User: The target is a predicted COG4315 family lipoprotein from Kribbella, possibly a single domain of it, and the binder is a nanobody.

Target sequence: MPPTEAPGTTPPGDDGTERAVVVKGGTTKLGPTAVDAEGFTLYLSTLDGTDPPVSVCNTKTCLSAWKPVYVRDGAPVAGAGVEQSKLGTVVRRDKDVQATLGGWPLYRFAKDQKPGDVLGEGLKGTWHAISPEGKKAVASTP

Starting nanobody: DVQLVESGGGLVQPGGSLRLSCAASESIFSGAIMAWYRQGPGEQRELVAVITPRGQTGYADSVKGRFTISRDNAKNMVYLLMSNLRPEDTAVYYCNRHRRGPWGQGTQVTVSS

Co-folded model of the target and the binder:
Amino acid sequence: MPPTEAPGTTPPGDDGTERAVVVKGGTTKLGPTAVDAEGFTLYLSTLDGTDPPVSVCNTKTCLSAWKPVYVRDGAPVAGAGVEQSKLGTVVRRDKDVQATLGGWPLYRFAKDQKPGDVLGEGLKGTWHAISPEGKKAVASTP
Amino acid sequence: DVQLVESGGGLVQPGGSLRLSCAASESIFSGAIMAWYRQGPGEQRELVAVITPRGQTGYADSVKGRFTISRDNAKNMVYLLMSNLRPEDTAVYYCNRHRRGPWGQGTQVTVSS
């Protein structure tokens, strides 16, 4: 009987139950923004690969701040505003499976406290909220 | 009902090959991320390989380049092709959903001259 304490223990925002991973469209001060089932902002890192997807946030320090959107069973499910064909997965270095959107591995930011928070936007110049189309959720400015 | 059956294990010489099979029920297999694990004598069970419904794979470093996981979604089957086997690969091998139960009885692989 294999133990449930295998590497890739329960990530933040996951209460240890198996649930479908939902990625849907939402709105933040950055404009249209992809969110999880609970409405929390999803992010990409520009250091990650997209074709093929490659997740490079693997250190304990990185993972303490940036929580991969893990796919525990099945595949990610598109909600309103997201096309199912743009969702995918990547197998991480630790063999956990992470959801992708537009080829970008998806993360939550640990310090976001409520739906609509975008506290991770712009951090280190590499972290950005992701749009429902799988691009940076950066509002156009002149 | 028993919903996972591993097979294909046996005794093989170092350098040899085996192909393990896992038959899973539709309820376990459909849309699932599937994995092979192994547990050697006196050892903790370790994840060996993982495969997503769309066929993306990952491997433990100890088997990378020697083992290949695959799946047949039409038959609800997962396979592990093991090549260039070493005595250290001796273990009971288990198929399951990725990081989840339920568990079958496993299939014994013994690599010995």

Where is the site?

Model: It spans the target's strand residues Thr89 to Val91 and Lys95 to Val97, plus loop residues including Glu18, Val71 to Gly74 and Asp94. Numbering is sequential along each chain, not an antibody scheme. All structures and binding outcomes here are computed, not measured.

User: The first step is G31R/R54G/T57L. In CDR1, Gly31 makes a backbone hydrogen bond with target Gly74; in CDR2, Arg54 and Thr57 graze target Leu87 and Val91, respectively. What happens?

Model: Computed binding goes up, and this becomes the baseline. Arg31 only brushes target Asp73 and Gly74, Gly54 has no steady contact, and Leu57 still grazes Val91. Binder Pro53 now rests on target Gly74, while binder Gln56 loses its bond to the Thr89 backbone. These contacts don't clearly explain the gain or single out one substitution.

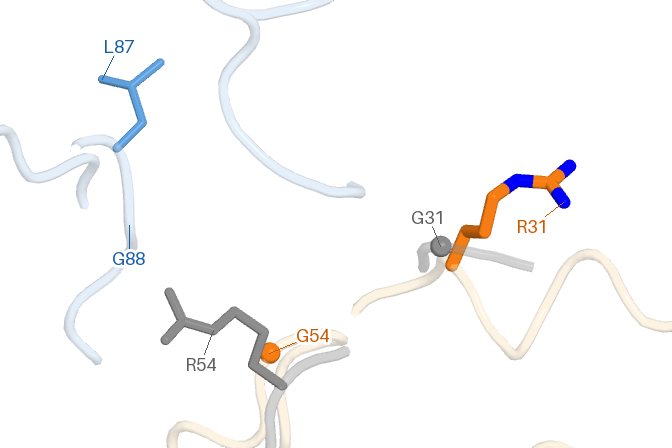
G31R and R54G near target Leu87 and Gly88, with old side chains gray, new ones orange and target residues blue. In every panel, a dashed line is a polar contact in that particular model; the text goes by what most predictions agree on, which may be fewer bonds.

User: What about Y59W? The backbone of Tyr59, in CDR2, hydrogen-bonds to target Lys95.

Model: It is predicted to diminish binding. Trp59 keeps that bond, so the contacts leave the loss unexplained.

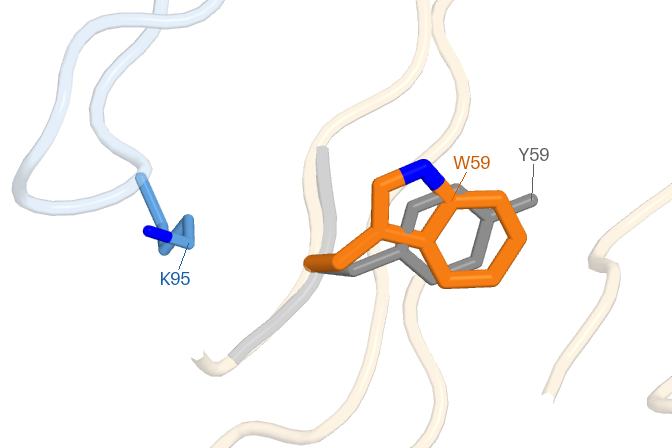
Y59W beside target Lys95, with the old binder laid onto the new pose.

User: In CDR3, His98 bonds to the target's Lys95 backbone and lies against Asp96. How does H98V fare?

Model: Computed binding drops sharply, and no reliable pose emerges. Valine's side chain cannot hydrogen-bond, which probably matters here.

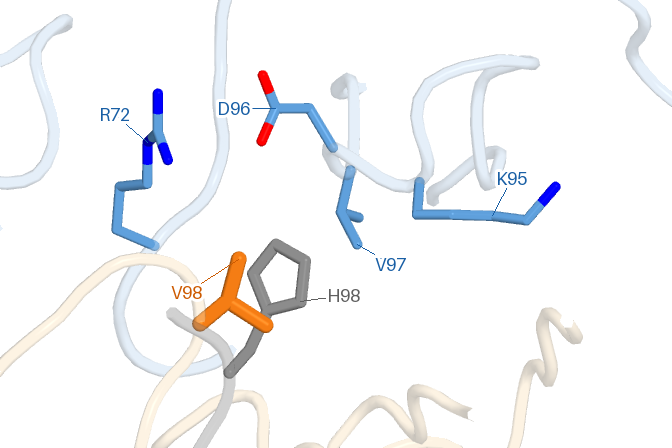
H98V with target Arg72, Lys95, Asp96 and Val97.

User: And Q56S? Gln56, in CDR2, packs against target Thr89 and hydrogen-bonds to it.

Model: It is predicted to be advantageous and joins the baseline. The pose shifts, and Ser56 bonds to both the side chain and backbone of Thr89. A short polar residue may let the loop settle closer to the strand.

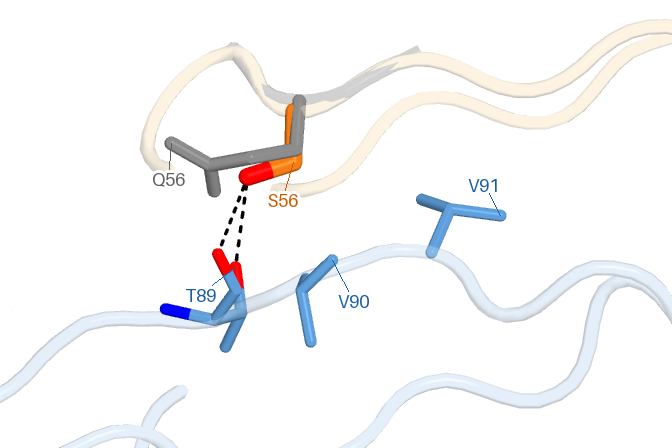
Q56S by target Thr89, Val90 and Val91, with the old binder laid onto the new pose.

User: Next is G58R. Gly58, also in CDR2, lightly touches target Val91 and Lys95.

Model: The substitution is predicted to be very damaging. Arg58 bonds to the backbones of target Val91 and Arg92 and packs against them, Arg93 and Lys95, but binder Tyr59 loses its bond to Lys95. Despite the added contacts, a bulky cation probably fits poorly beside this basic stretch.

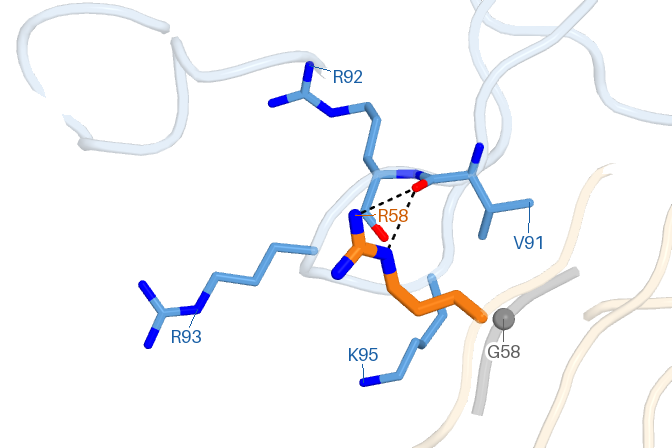
G58R among target Val91, Arg92, Arg93 and Lys95.

User: Consider R31Y/I33W/R99S. In the current baseline, Arg31 has a backbone bond with target Gly74. Ile33 packs against target Val71, Asp73 and Val97, its backbone bonding to Asp73. Arg99, in CDR3, forms a salt bridge with target Asp96 and bonds to the Asp94 backbone.

Model: Computed binding falls steeply, with no dependable pose. Tryptophan may crowd the valines and serine cannot form a salt bridge, but their effects can't be separated.

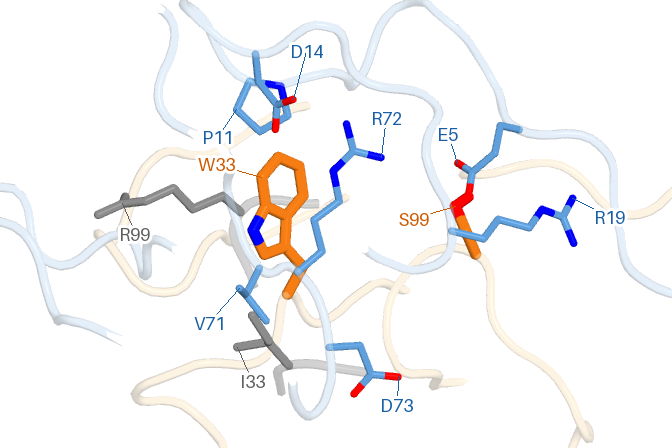
I33W and R99S with target residues including Val71, Arg72 and Asp73.

User: What does S56I do, given Ser56's hydrogen bonds to target Thr89?

Model: It is predicted to diminish binding greatly. The pose moves, and Ile56 merely skims target Thr89, Val90 and Val91. Glutamine and serine both hydrogen-bond here, so losing the polar group is the likely cost.

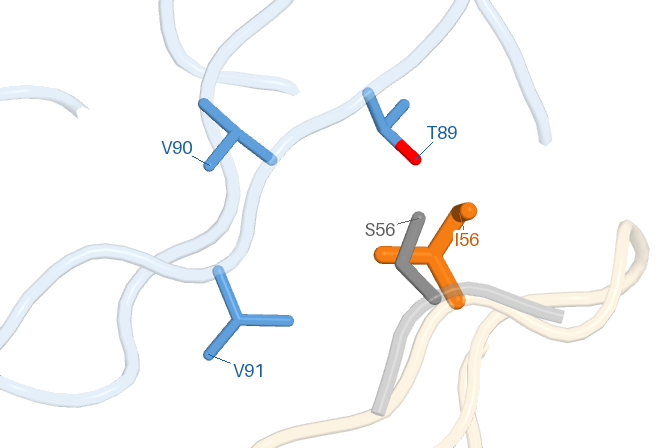
S56I next to target Thr89, Val90 and Val91.

User: How about R99Q alone? Arg99 holds target Asp96 and the Asp94 backbone.

Model: Computed binding goes down a long way. Gln99 hydrogen-bonds to Asp96, but the salt bridge and the Asp94 bond are gone. A neutral amide seems a poor substitute beside these acidic residues.

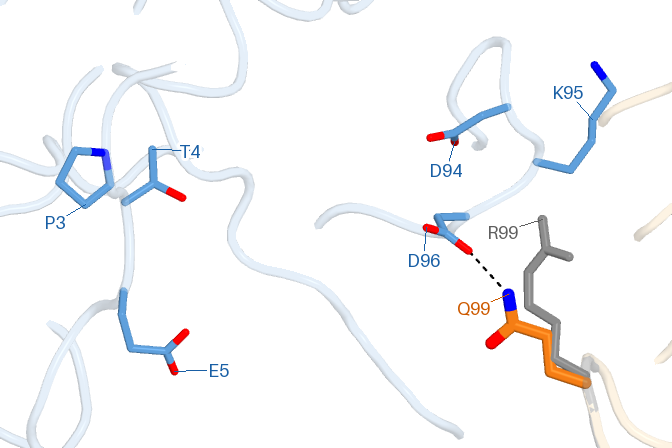
R99Q with target Asp94, Lys95 and Asp96.

User: Then comes A32H/I33Y/G101R. Ala32 brushes target Asp73 and Gly74, Ile33 sits against Val71, Asp73 and Val97, and Gly101, in CDR3, has no lasting contact.

Model: The combination is predicted to be highly damaging, and its placement is uncertain. All three residues grow, so crowding is plausible, though none can be blamed alone.

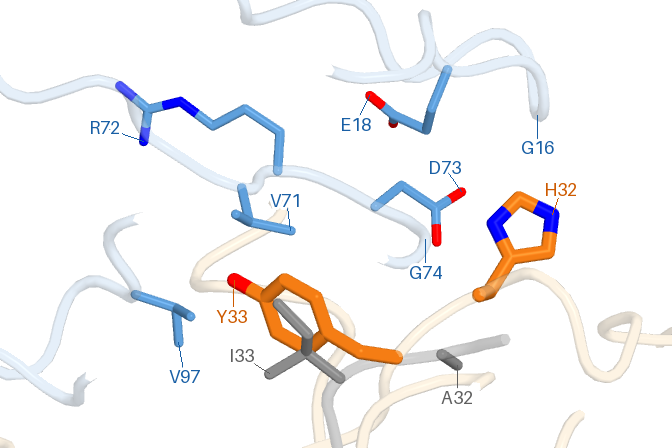
I33Y and A32H near target Val71 to Gly74 and Val97.

User: And R99H, replacing the arginine that engages target Asp94 and Asp96?

Model: Computed binding is much lower. Like glutamine, His99 keeps only a hydrogen bond to Asp96. Shorter and mostly neutral, it probably lacks arginine's reach and charge.

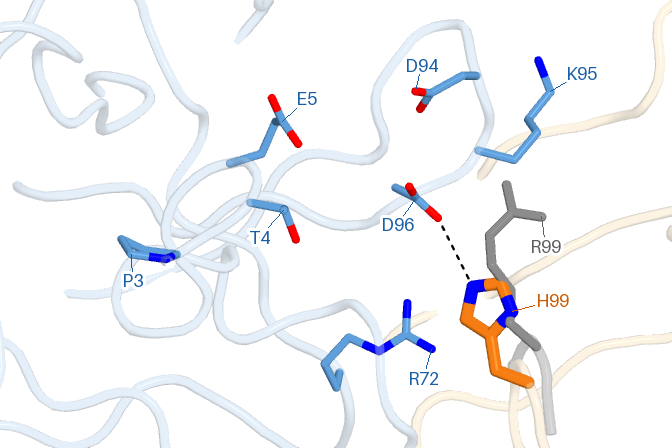
R99H with target Arg72, Asp94, Lys95 and Asp96.

User: T52S/S56F/Y59Q is all in CDR2. Thr52 rests on target Val97, Ser56 bonds to Thr89, and Tyr59's backbone bonds to Lys95.

Model: This is predicted to diminish binding severely, leaving no trustworthy pose. Phenylalanine lacks a polar group, as isoleucine does at 56, but the other substitutions may contribute.

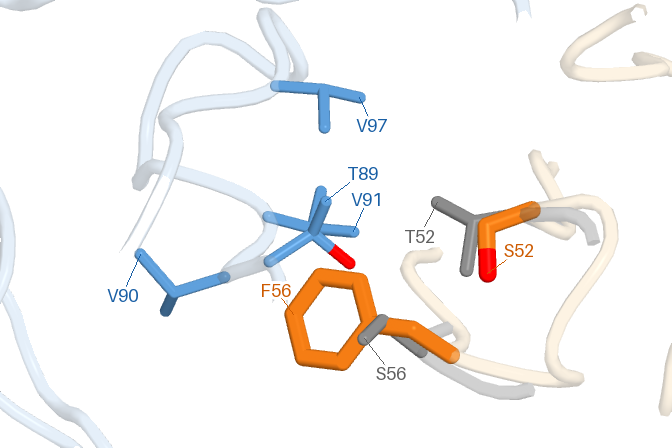
S56F and T52S by target Thr89 to Val91 and Val97, with the variant laid onto the earlier design's pose.

User: What of V50R/H98Y/G101S? Val50, in CDR2, packs against target Val91, His98 engages Lys95 and Asp96, and Gly101 makes no steady contact.

Model: Computed binding plunges, and the pose is unresolved. A charge at a nonpolar contact and a larger ring at 98 are both possible causes.

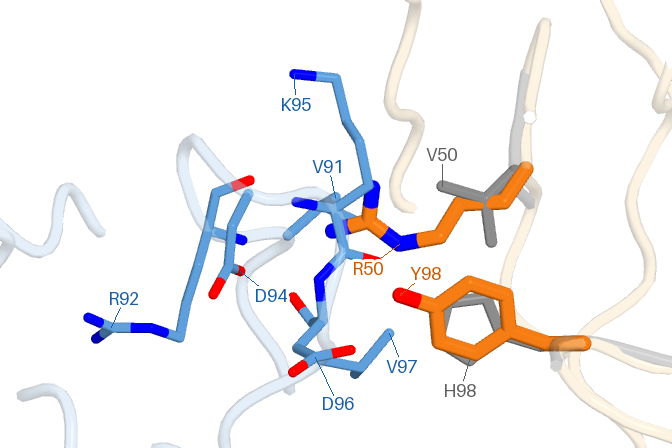
H98Y and V50R near target Val91, Lys95 and Asp96, with the variant laid onto the earlier design's pose.

User: Now P53R/R100I/G101L. Pro53 lies on target Gly74, Arg100 in CDR3 forms a salt bridge with Glu18 and bonds to the Arg72 backbone, and Gly101 stays largely clear.

Model: The step is predicted to be strongly damaging, with no convincing pose. Isoleucine cannot pair with Glu18, and replacing proline and glycine may also reshape the loops.

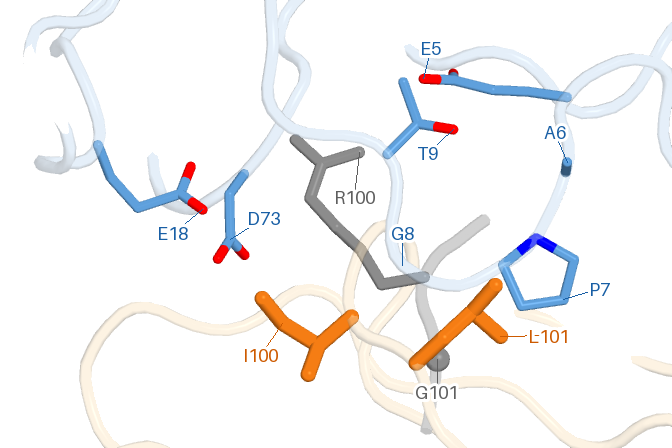
R100I and G101L near target Pro7, Glu18 and Asp73, with the variant laid onto the earlier design's pose.

User: And I33A/T52D/R100S? Ile33 and Thr52 both contact target Val97, while Arg100 pairs with Glu18.

Model: Computed binding goes down heavily, and no pose is reliable. Less nonpolar surface, an acid beside a valine and a missing positive charge could each play a part.

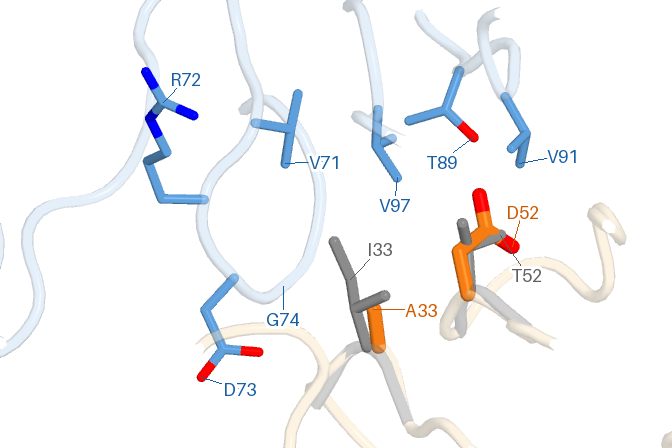
I33A and T52D by target Val71, Asp73 and Val97, with the variant laid onto the earlier design's pose.

User: What happens with V50Y/T52W/P53H? The original residues lie against target Val91, Val97 and Gly74, respectively.

Model: The prediction is far weaker binding, without a settled pose. Aromatic rings may collectively be too large for contacts made by compact residues.

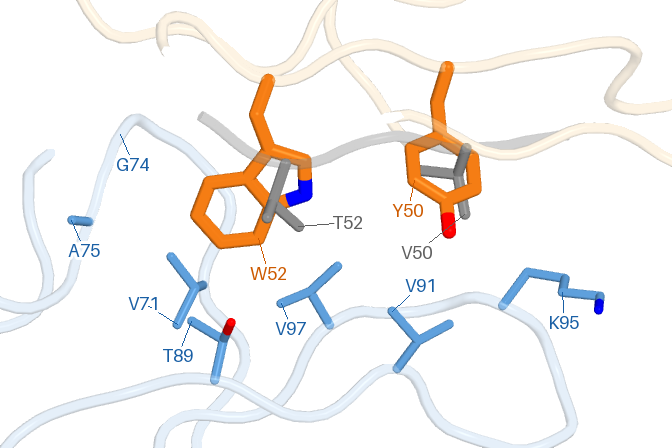
T52W and V50Y with target Val71, Gly74, Val91 and Val97.

User: Take A32F/I33L/R99K. Ala32 skims target Asp73 and Gly74, Ile33 packs on the valines and bonds to Asp73, and Arg99 holds Asp94 and Asp96.

Model: It is predicted to be very damaging. In a shifted pose, Phe32 grazes Asp73, and Leu33 keeps the packing and adds Gly74 but loses the Asp73 bond. Lys99 retains the Asp96 salt bridge without the Asp94 bond. Charge alone may not suffice at 99, though the CDR1 substitutions could equally be responsible.

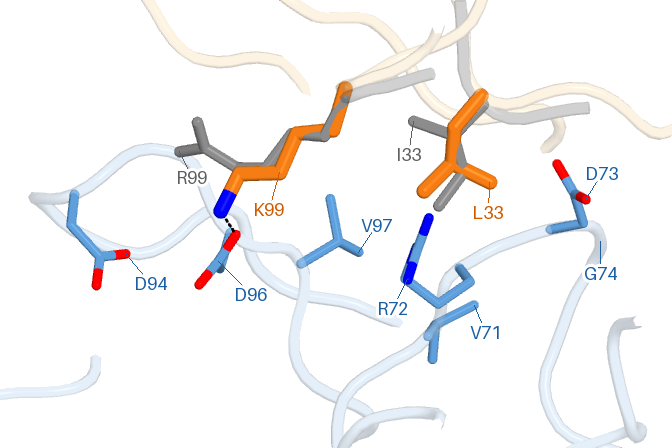
I33L and R99K with target Val71, Asp73, Gly74, Asp94, Asp96 and Val97.

User: Which design comes out best overall?

Model: The baseline carrying G31R/R54G/Q56S/T57L, with a confidently modelled interface and far better predicted binding than the start.

Its sequence: DVQLVESGGGLVQPGGSLRLSCAASESIFSRAIMAWYRQGPGEQRELVAVITPGGSLGYADSVKGRFTISRDNAKNMVYLLMSNLRPEDTAVYYCNRHRRGPWGQGTQVTVSS

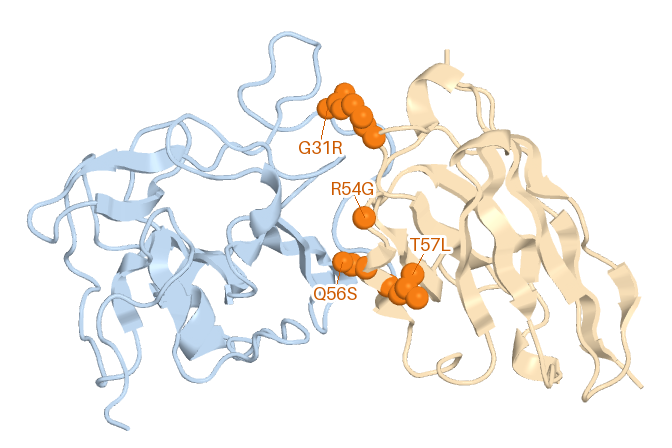
The whole final complex, with the target pale blue, the binder pale orange and side chains that differ from the start as orange spheres.

User: So what does this target want from a binder?

Model: The predictions favor a small polar residue at binder position 56 for target Thr89, histidine at 98 for the Lys95 backbone, and arginine at 99 for Asp94 and Asp96. Binder Arg97 and Arg100 add salt bridges to target Asp73 and Glu18. Compact binder residues Ile33, Val50, Thr52 and Pro53 cover the target's valines and Gly74, although those that change do so only in combination.

The predictions disfavor a hydrophobic residue at 56, arginine in place of Gly58, tryptophan at 59, valine at 98, neutral replacements at 99, and several bulky substitutions at once around the valines.